# An antibody Fv against a bacterial integron cassette protein

The Fv covered a surface of the integron cassette protein with two main parts. The heavy chain (HC) lay over a short helix and its flanking loops, where nonpolar side chains mixed with polar ones. The light chain (LC) lay mostly over strands bearing a tyrosine and a run of aspartates. All structures and binding outcomes described here were computed, and none was measured.

Target sequence: MTLLTRGENTSIAEVTGISAIGLWLVAADREYFVPFADYPDFLQATVAQIYRVENPSPTQLYWPDLDVDIDLNALQEPERFPLVFQR

Starting Fv: VH: QVQLVQSGAEVKKPGASVKVSCKASGYTFTDHIINWMRQAPGQGLEWMGWIILLYGLTTYADKFQGRVTFTLDTSISTAYMELSRLRSDDTAVYYCARQGFKGPGSHRAFDIWGQGTLVTVSS VL: DVVMTQSPLSLPVTLGQPASISCRSSQSLLTFTGKTVLHWYLQKPGQSPQLLIYLASKRFSGVPDRFSGSGSGTDFTLKISRVEAEDVGVYYCMQSYFLPLTFGQGTKLEIK

Here is the predicted structure of the unmutated complex.
Amino acid sequence: MTLLTRGENTSIAEVTGISAIGLWLVAADREYFVPFADYPDFLQATVAQIYRVENPSPTQLYWPDLDVDIDLNALQEPERFPLVFQR
Amino acid sequence: QVQLVQSGAEVKKPGASVKVSCKASGYTFTDHIINWMRQAPGQGLEWMGWIILLYGLTTYADKFQGRVTFTLDTSISTAYMELSRLRSDDTAVYYCARQGFKGPGSHRAFDIWGQGTLVTVSS
Amino acid sequence: DVVMTQSPLSLPVTLGQPASISCRSSQSLLTFTGKTVLHWYLQKPGQSPQLLIYLASKRFSGVPDRFSGSGSGTDFTLKISRVEAEDVGVYYCMQSYFLPLTFGQGTKLEIK
Repeated sequence: MTLLTRGENTSIAEVTGISAIGLWLVAADREYFVPFADYPDFLQATVAQIYRVENPSPTQLYWPDLDVDIDLNALQEPERFPLVFQR
Repeated sequence: QVQLVQSGAEVKKPGASVKVSCKASGYTFTDHIINWMRQAPGQGLEWMGWIILLYGLTTYADKFQGRVTFTLDTSISTAYMELSRLRSDDTAVYYCARQGFKGPGSHRAFDIWGQGTLVTVSS
Repeated sequence: DVVMTQSPLSLPVTLGQPASISCRSSQSLLTFTGKTVLHWYLQKPGQSPQLLIYLASKRFSGVPDRFSGSGSGTDFTLKISRVEAEDVGVYYCMQSYFLPLTFGQGTKLEIK
């Protein structure tokens, strides 16, 4: 219960939805979309594994059951159909 | 015996399209990712994008967006790359390569490469 | 896009001597868990590229132990402790942490 209060720059992240084309999450009160086309690491994961996400720094997400690390700065702002990445 | 075998060399005119095949054998085709690269004569390697075979999900490098399409035929374990509106600077050897399949996120290197397909675009 | 810069671009080496190839990325390739998502390939004359080193330092199956990789963050090195005739070709570094995946320009190793 006391794991997240140590002055480390760690925020709580939460997966808020899983779709056929990617997953939605919130980190630091911002919403992000992680397209499976760009992050195939999730495609054979269980729901439990996907929902177990950590936010060890303001820009880093980590899925311990999958050993997946995502830099939030690499994620594009979400669109209805995330088929286009901005340069 | 794991291998990727590509279709033969092609000669095309500017404005045409080319479709290169990449046939997999010796492993479970749909459990992997196929990457496409090209290499112009005397030049380095350039990533064009990938296709995640289980779901047919594609990602294209921005340079090729709108001109390249990756497809697959799982019944014959074959991936395809089609490049349209060809220009002379599209002359290159095109490669397919398999991305490593150890559990999610373990590494993202290309462990098996096809032999390459020369596409020549000339008037 | 992450820019990968190799040096030298041309590397003439005397047979039996060591060789060293540098690769630099415009962004850190180091993950939170300490992995470095940087790979090395060799393209021998007339052949497809082949994997030598993955995750900066791990030798791929069948790669001789005279090849070693090092570095983390943005600066990476491939070393060949004693160059042999079969090592001739073009060496590429590649990052696969960020999309798009990007390669260095290549380093052509030749026996002088």

Numbering runs sequentially along each chain and follows no antibody scheme.

## CDR-L3 and CDR-H2 on the strands and helix

Round 1 made LC Y97->P, and according to the prediction this variant bound worse than the running best, then the starting Fv. The CDR-L3 tyrosine had hydrogen-bonded to target D69. Proline cannot make that bond and restricts the loop backbone, but the variant could not be placed reliably on the target, so either cause is an inference.

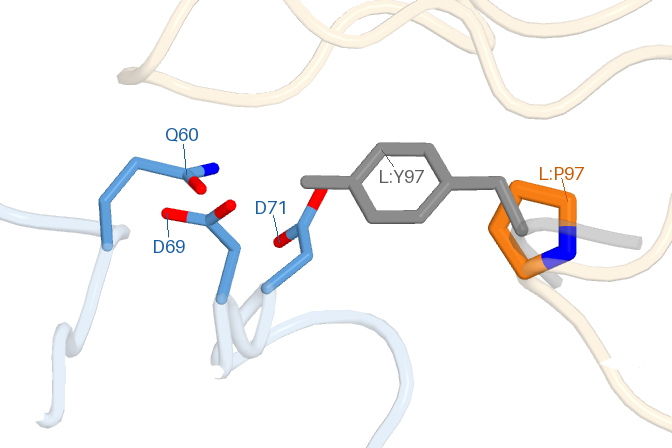
LC Y97->P near target Q60, D69 and D71, with the old side chain gray, the new one orange and target residues blue. These views use one predicted model apiece and draw its polar contacts as dashes; some don't hold up in repeat predictions, and the text doesn't count them.

In round 2, HC W50->Y was a weaker predicted binder than the running best. This CDR-H2 tryptophan had bonded to the backbone of target A37 and rested against D38 and P40. No dependable structure emerged for the variant, though tyrosine's smaller ring plausibly could not combine the same bond with the same coverage.

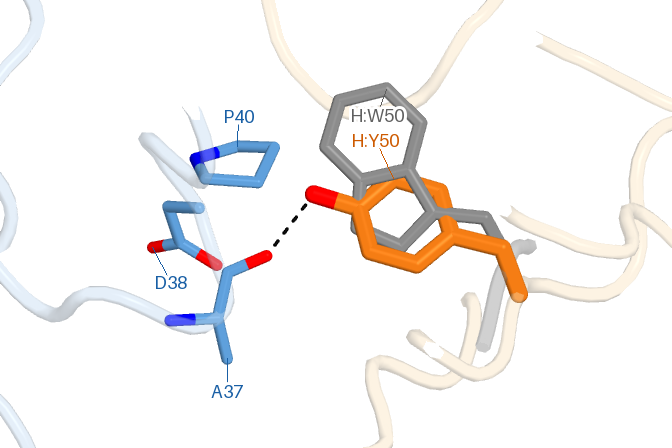
HC W50->Y beside target A37, D38 and P40.

As a result of LC Y97->E in round 3, predicted affinity decreased. The modelled complex was too uncertain to show what replaced the hydrogen bond to target D69. Glutamate normally cannot donate such a bond, and its charge would probably be unwelcome near target D69 and D71.

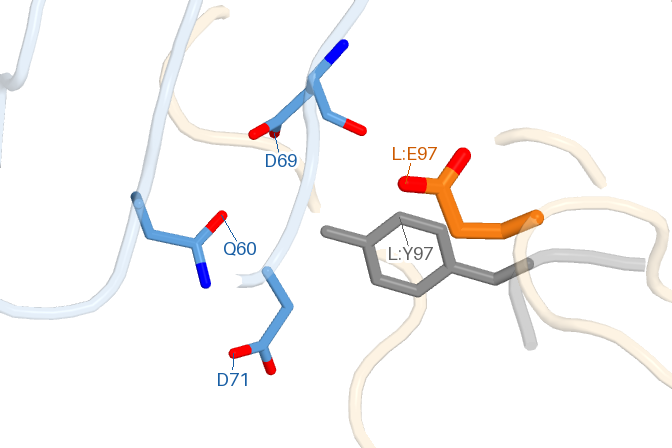
LC Y97->E with target Q60, D69 and D71.

Round 4 tried HC Y55->M in CDR-H2, which was predicted to bind about as well as the running best. Methionine kept the contact with target L43 but gave up tyrosine's hydrogen bond to its backbone, suggesting that nonpolar contact was the more useful part. The tyrosine stayed.

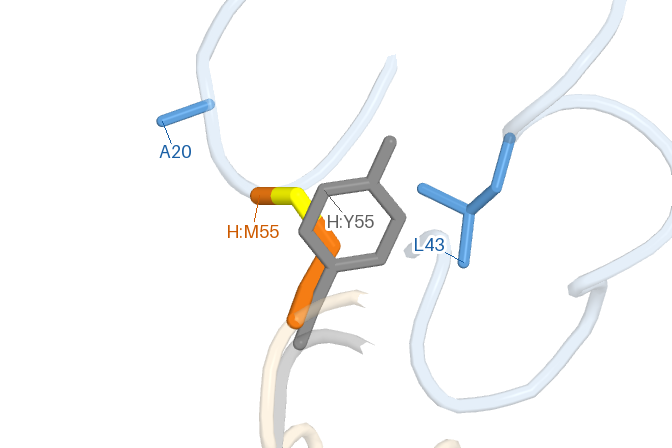
HC Y55->M near target A20 and L43.

## CDR-H3 and CDR-L1 at the acidic strand

The round 5 variant, HC H107->Y in CDR-H3, was computed to be about as effective a binder as the running best. Histidine had made no steady contact, whereas tyrosine hydrogen-bonded to target D67. Elsewhere, HC R108 traded its salt bridge with target D41 for a bond to the D38 backbone, LC Y97 gained contact with target D71, and HC W50 lost touch with target P40. Gains and losses may have cancelled, and the mutation was not kept.

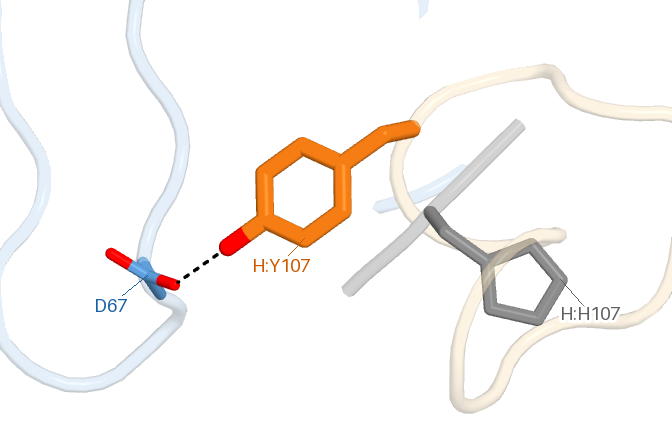
HC H107->Y with target D67.

With LC T33->S in round 6, predicted affinity increased, and this variant became the running best. The CDR-L1 serine still touched target Y62 and added backbone and side-chain hydrogen bonds to target D69. LC T31 also bonded to that aspartate, while LC K35 gained a salt bridge to it and a bond to the target D67 backbone. Bonds from HC Y55 to target L43 and from LC Y97 to target D69 were lost. Removing threonine's methyl group probably let the loop settle more closely against the strand.

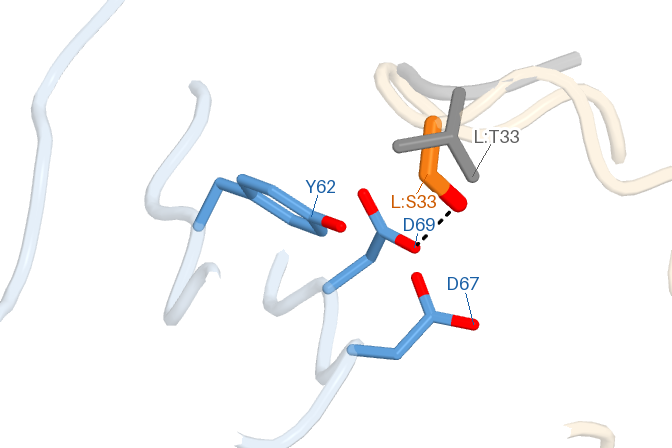
LC T33->S among target Y62, D67 and D69.

## Polar contacts of CDR-H2 and CDR-L1

Round 7 introduced HC T59->N, and the prediction had it binding worse than the running best. The CDR-H2 threonine had hydrogen-bonded to target D38 and to the backbone of target A37. Asparagine held only the bond to the aspartate, so the short reach of the hydroxyl seemed better matched to this loop.

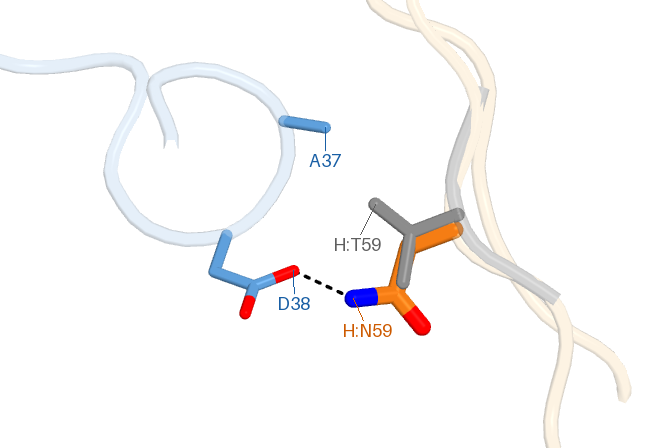
HC T59->N beside target A37 and D38.

In round 8, LC T31->H was a far weaker predicted binder than the running best. Threonine had both touched and hydrogen-bonded to target D69. The variant gave no trustworthy placement, but a bulky ring may have disrupted the close fit of CDR-L1 around that aspartate.

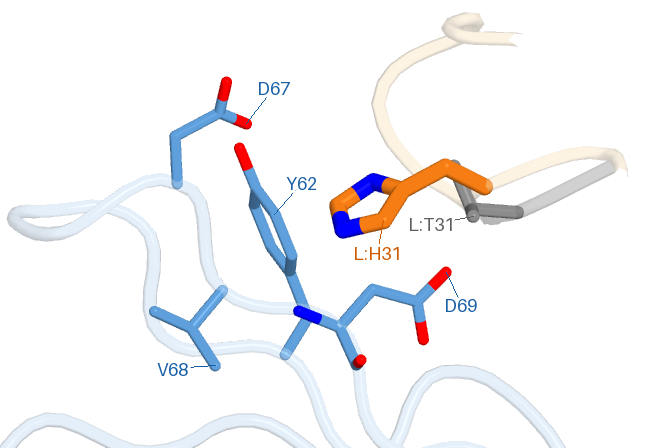
LC T31->H with target Y62, D67, V68 and D69.

Following LC S33->H in round 9, predicted affinity fell sharply. Serine had sat against target Y62 while bonding to target D69, and the histidine's contacts could not be established. Since even threonine had done less well than serine, lack of room was a likely cause.

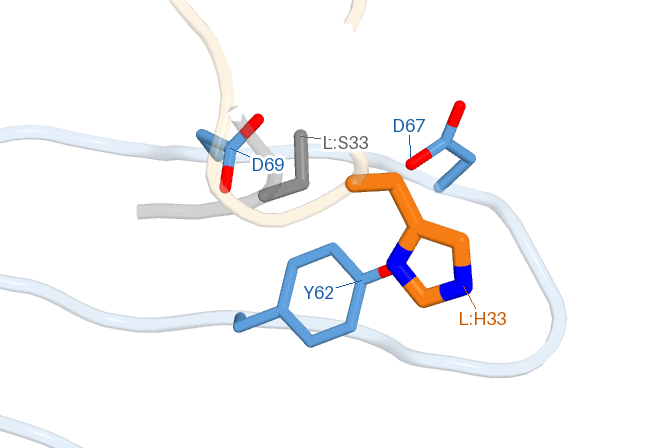
LC S33->H near target Y62, D67 and D69.

Round 10 made HC L54->E, which was predicted to bind better than the running best and was carried forward. The CDR-H2 leucine had simply leaned on target Q44, whereas glutamate hydrogen-bonded to it. HC Y55 also regained its bond to the target L43 backbone. A carboxylate can accept a bond from glutamine's amide, which probably suited this polar spot better than a hydrocarbon did.

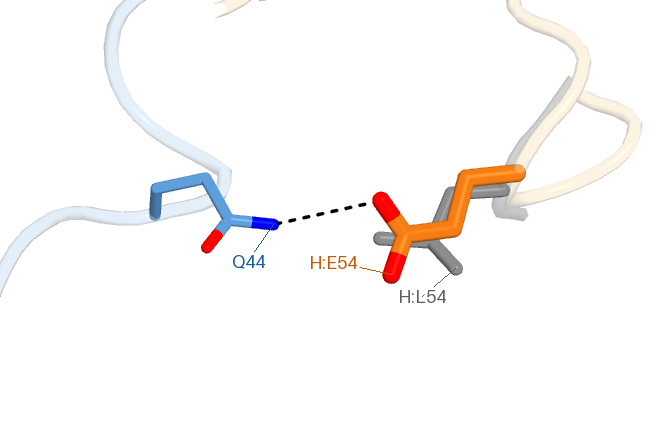
HC L54->E beside target Q44.

## Light-chain loops around the strands

As a variant of the running best, LC Y97->W in round 11 was a far weaker binder by prediction. Tyrosine had by then been bonding to target Q60 and lying against D69. Tryptophan spread across target D69, I70 and D71 without a hydrogen bond, and the broader contact apparently did not make up for the missing hydroxyl or the added bulk.

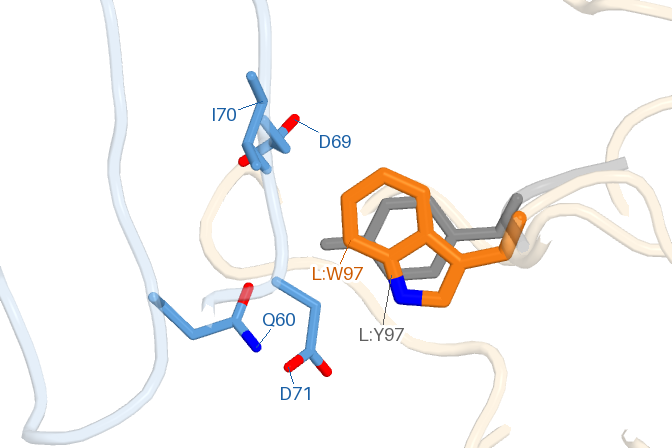
LC Y97->W with target Q60, D69, I70 and D71.

After LC F32->Y in round 12, predicted affinity held about level. Either ring lay against target P56 and Y62, and the backbone bond to target D69 persisted. The added hydroxyl found no partner on the target, and phenylalanine was retained.

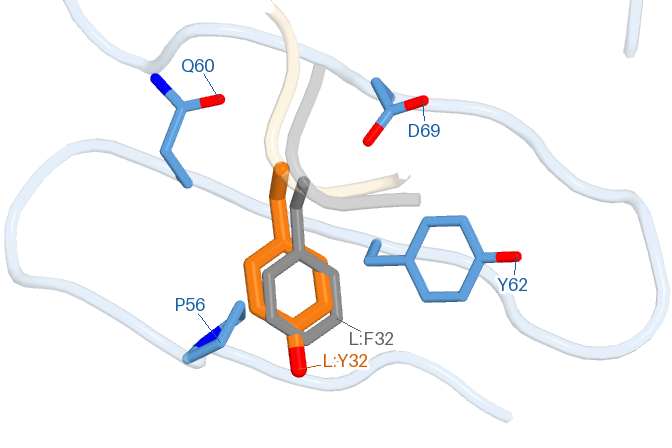
LC F32->Y among target P56, Q60, Y62 and D69.

Round 13 brought LC V37->Y in CDR-L1, which according to the prediction bound far better and became the running best. Neither residue touched the target steadily, so direct contacts did not explain the gain. LC Y97 exchanged its bond to target Q60 for contact with target D71 and a bond to that residue's backbone, while LC T31 lost its bond to target D69. The larger side chain may have braced the neighboring loops from within the Fv.

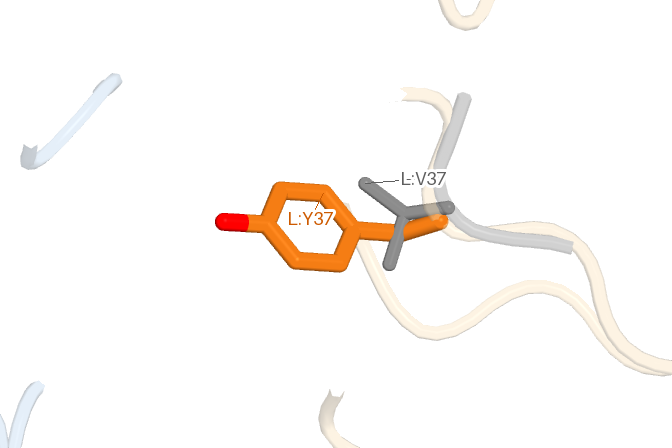
LC V37->Y, with no target residue near enough to draw.

## CDR-H3 at the interface edge

In round 14, HC G105->S was predicted to be about as good a binder as the running best, and it was not adopted. Glycine had only grazed target D67, and serine made no lasting contact, consistent with a position that contributed little directly.

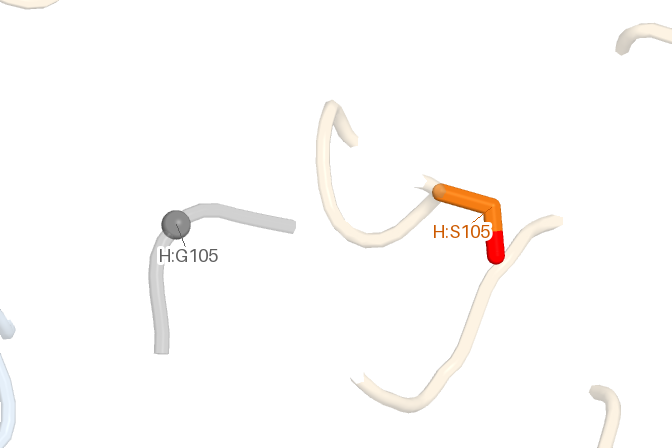
HC G105->S, with the old binder laid onto the new pose and no target residue close enough to draw.

## CDR-L1 and CDR-L3 around target Y62 and D69

As a result of LC F32->L in round 15, computed affinity dropped steeply. Leucine kept the contacts with target P56 and Y62 and the backbone bond to D69. It also reached target Q60, to which LC Y97 bonded again. These contacts did not account for the loss, but the tolerance of tyrosine suggested that a flat aromatic ring fitted here better than a branched chain.

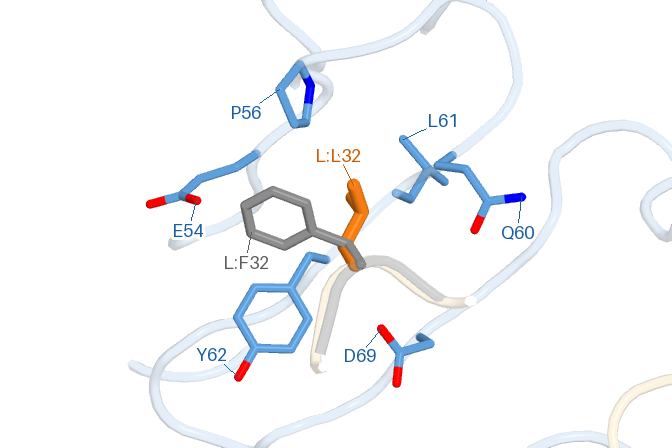
LC F32->L with target residues including P56, Q60, Y62 and D69.

Round 16 tried LC S33->Y, and the variant was predicted to bind far worse than the running best. Tyrosine still touched target Y62 and bonded to E54, but serine's bonds to target D69 were gone. LC F32 lost its hold on target Y62 and D69, and LC K35 lost its bond to the target D67 backbone, although LC Y97 gained one to target Q60. The large ring appeared to push CDR-L1 off the strand.

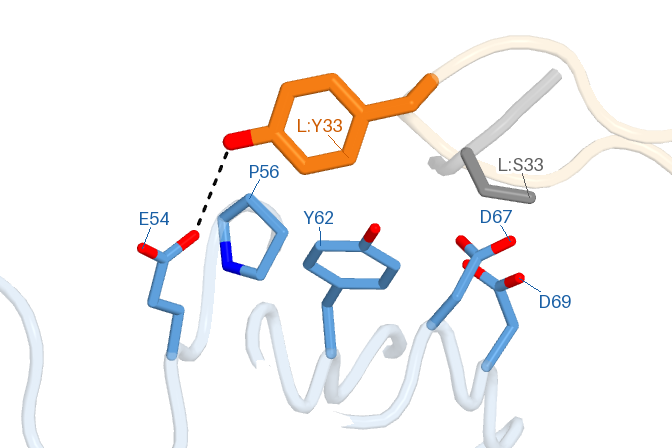
LC S33->Y near target E54, P56, Y62, D67 and D69.

In round 17, LC Y97->W, now alongside LC Y37, was a weaker predicted binder than the running best. Tryptophan again covered target D69, I70 and D71, but it lacked tyrosine's bond to the D71 backbone, and LC F98 lost contact with target A74. In both backgrounds, the hydrogen-bonding tyrosine seemed to fit better than the larger ring.

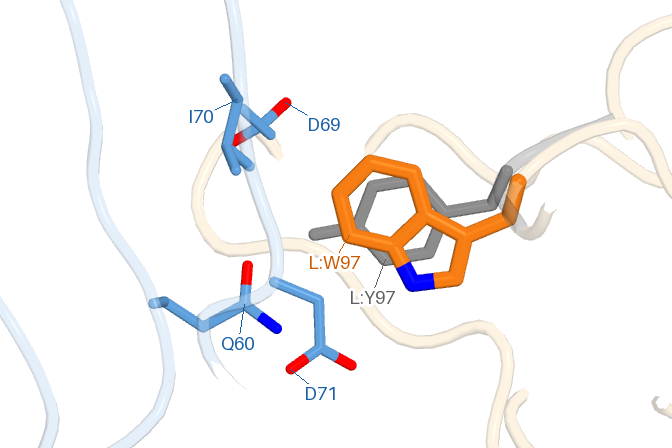
LC Y97->W beside target Q60, D69, I70 and D71.

## The whole interface

The best design overall came from round 13 and combined LC T33->S, HC L54->E and LC V37->Y. It was predicted to bind far better than the starting Fv, and its interface was modelled with confidence.

Final Fv: VH: QVQLVQSGAEVKKPGASVKVSCKASGYTFTDHIINWMRQAPGQGLEWMGWIILEYGLTTYADKFQGRVTFTLDTSISTAYMELSRLRSDDTAVYYCARQGFKGPGSHRAFDIWGQGTLVTVSS VL: DVVMTQSPLSLPVTLGQPASISCRSSQSLLTFSGKTYLHWYLQKPGQSPQLLIYLASKRFSGVPDRFSGSGSGTDFTLKISRVEAEDVGVYYCMQSYFLPLTFGQGTKLEIK

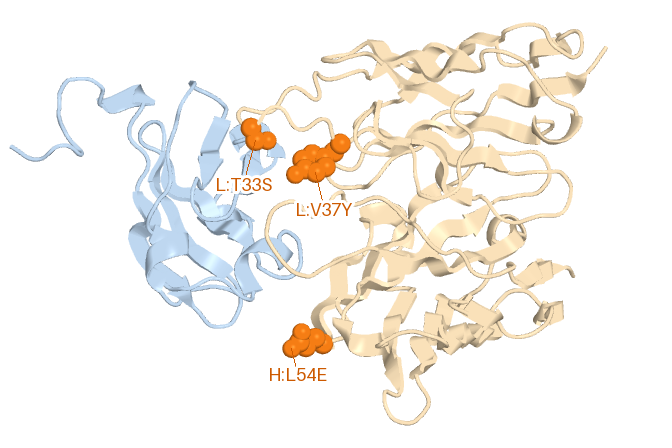
The final complex, with the target pale blue, the binder pale orange and side chains that differ from the start as orange spheres.

On the helical side, the predictions favored HC W50 and HC T59 against the target A37 and D38 loop, and glutamate at HC position 54 facing target Q44. HC position 55 accepted tyrosine or methionine against target L43. HC I33, I52, L57 and F101 covered the nonpolar patch around target P40 and L43, and HC R108 paired with target D41, though none of these was varied.

On the strands, the predictions favored a compact CDR-L1 around target D69, with small hydroxyl-bearing residues at LC positions 31 and 33, an aromatic ring at LC position 32, and the untested LC K35 supplying positive charge. They preferred tyrosine at LC position 97 to proline, glutamate or tryptophan, and tyrosine to valine at LC position 37, just out of the target's reach. The changes they most disfavored were bulky rings at LC positions 31 and 33, loss of the ring at LC position 32, and tryptophan at LC position 97.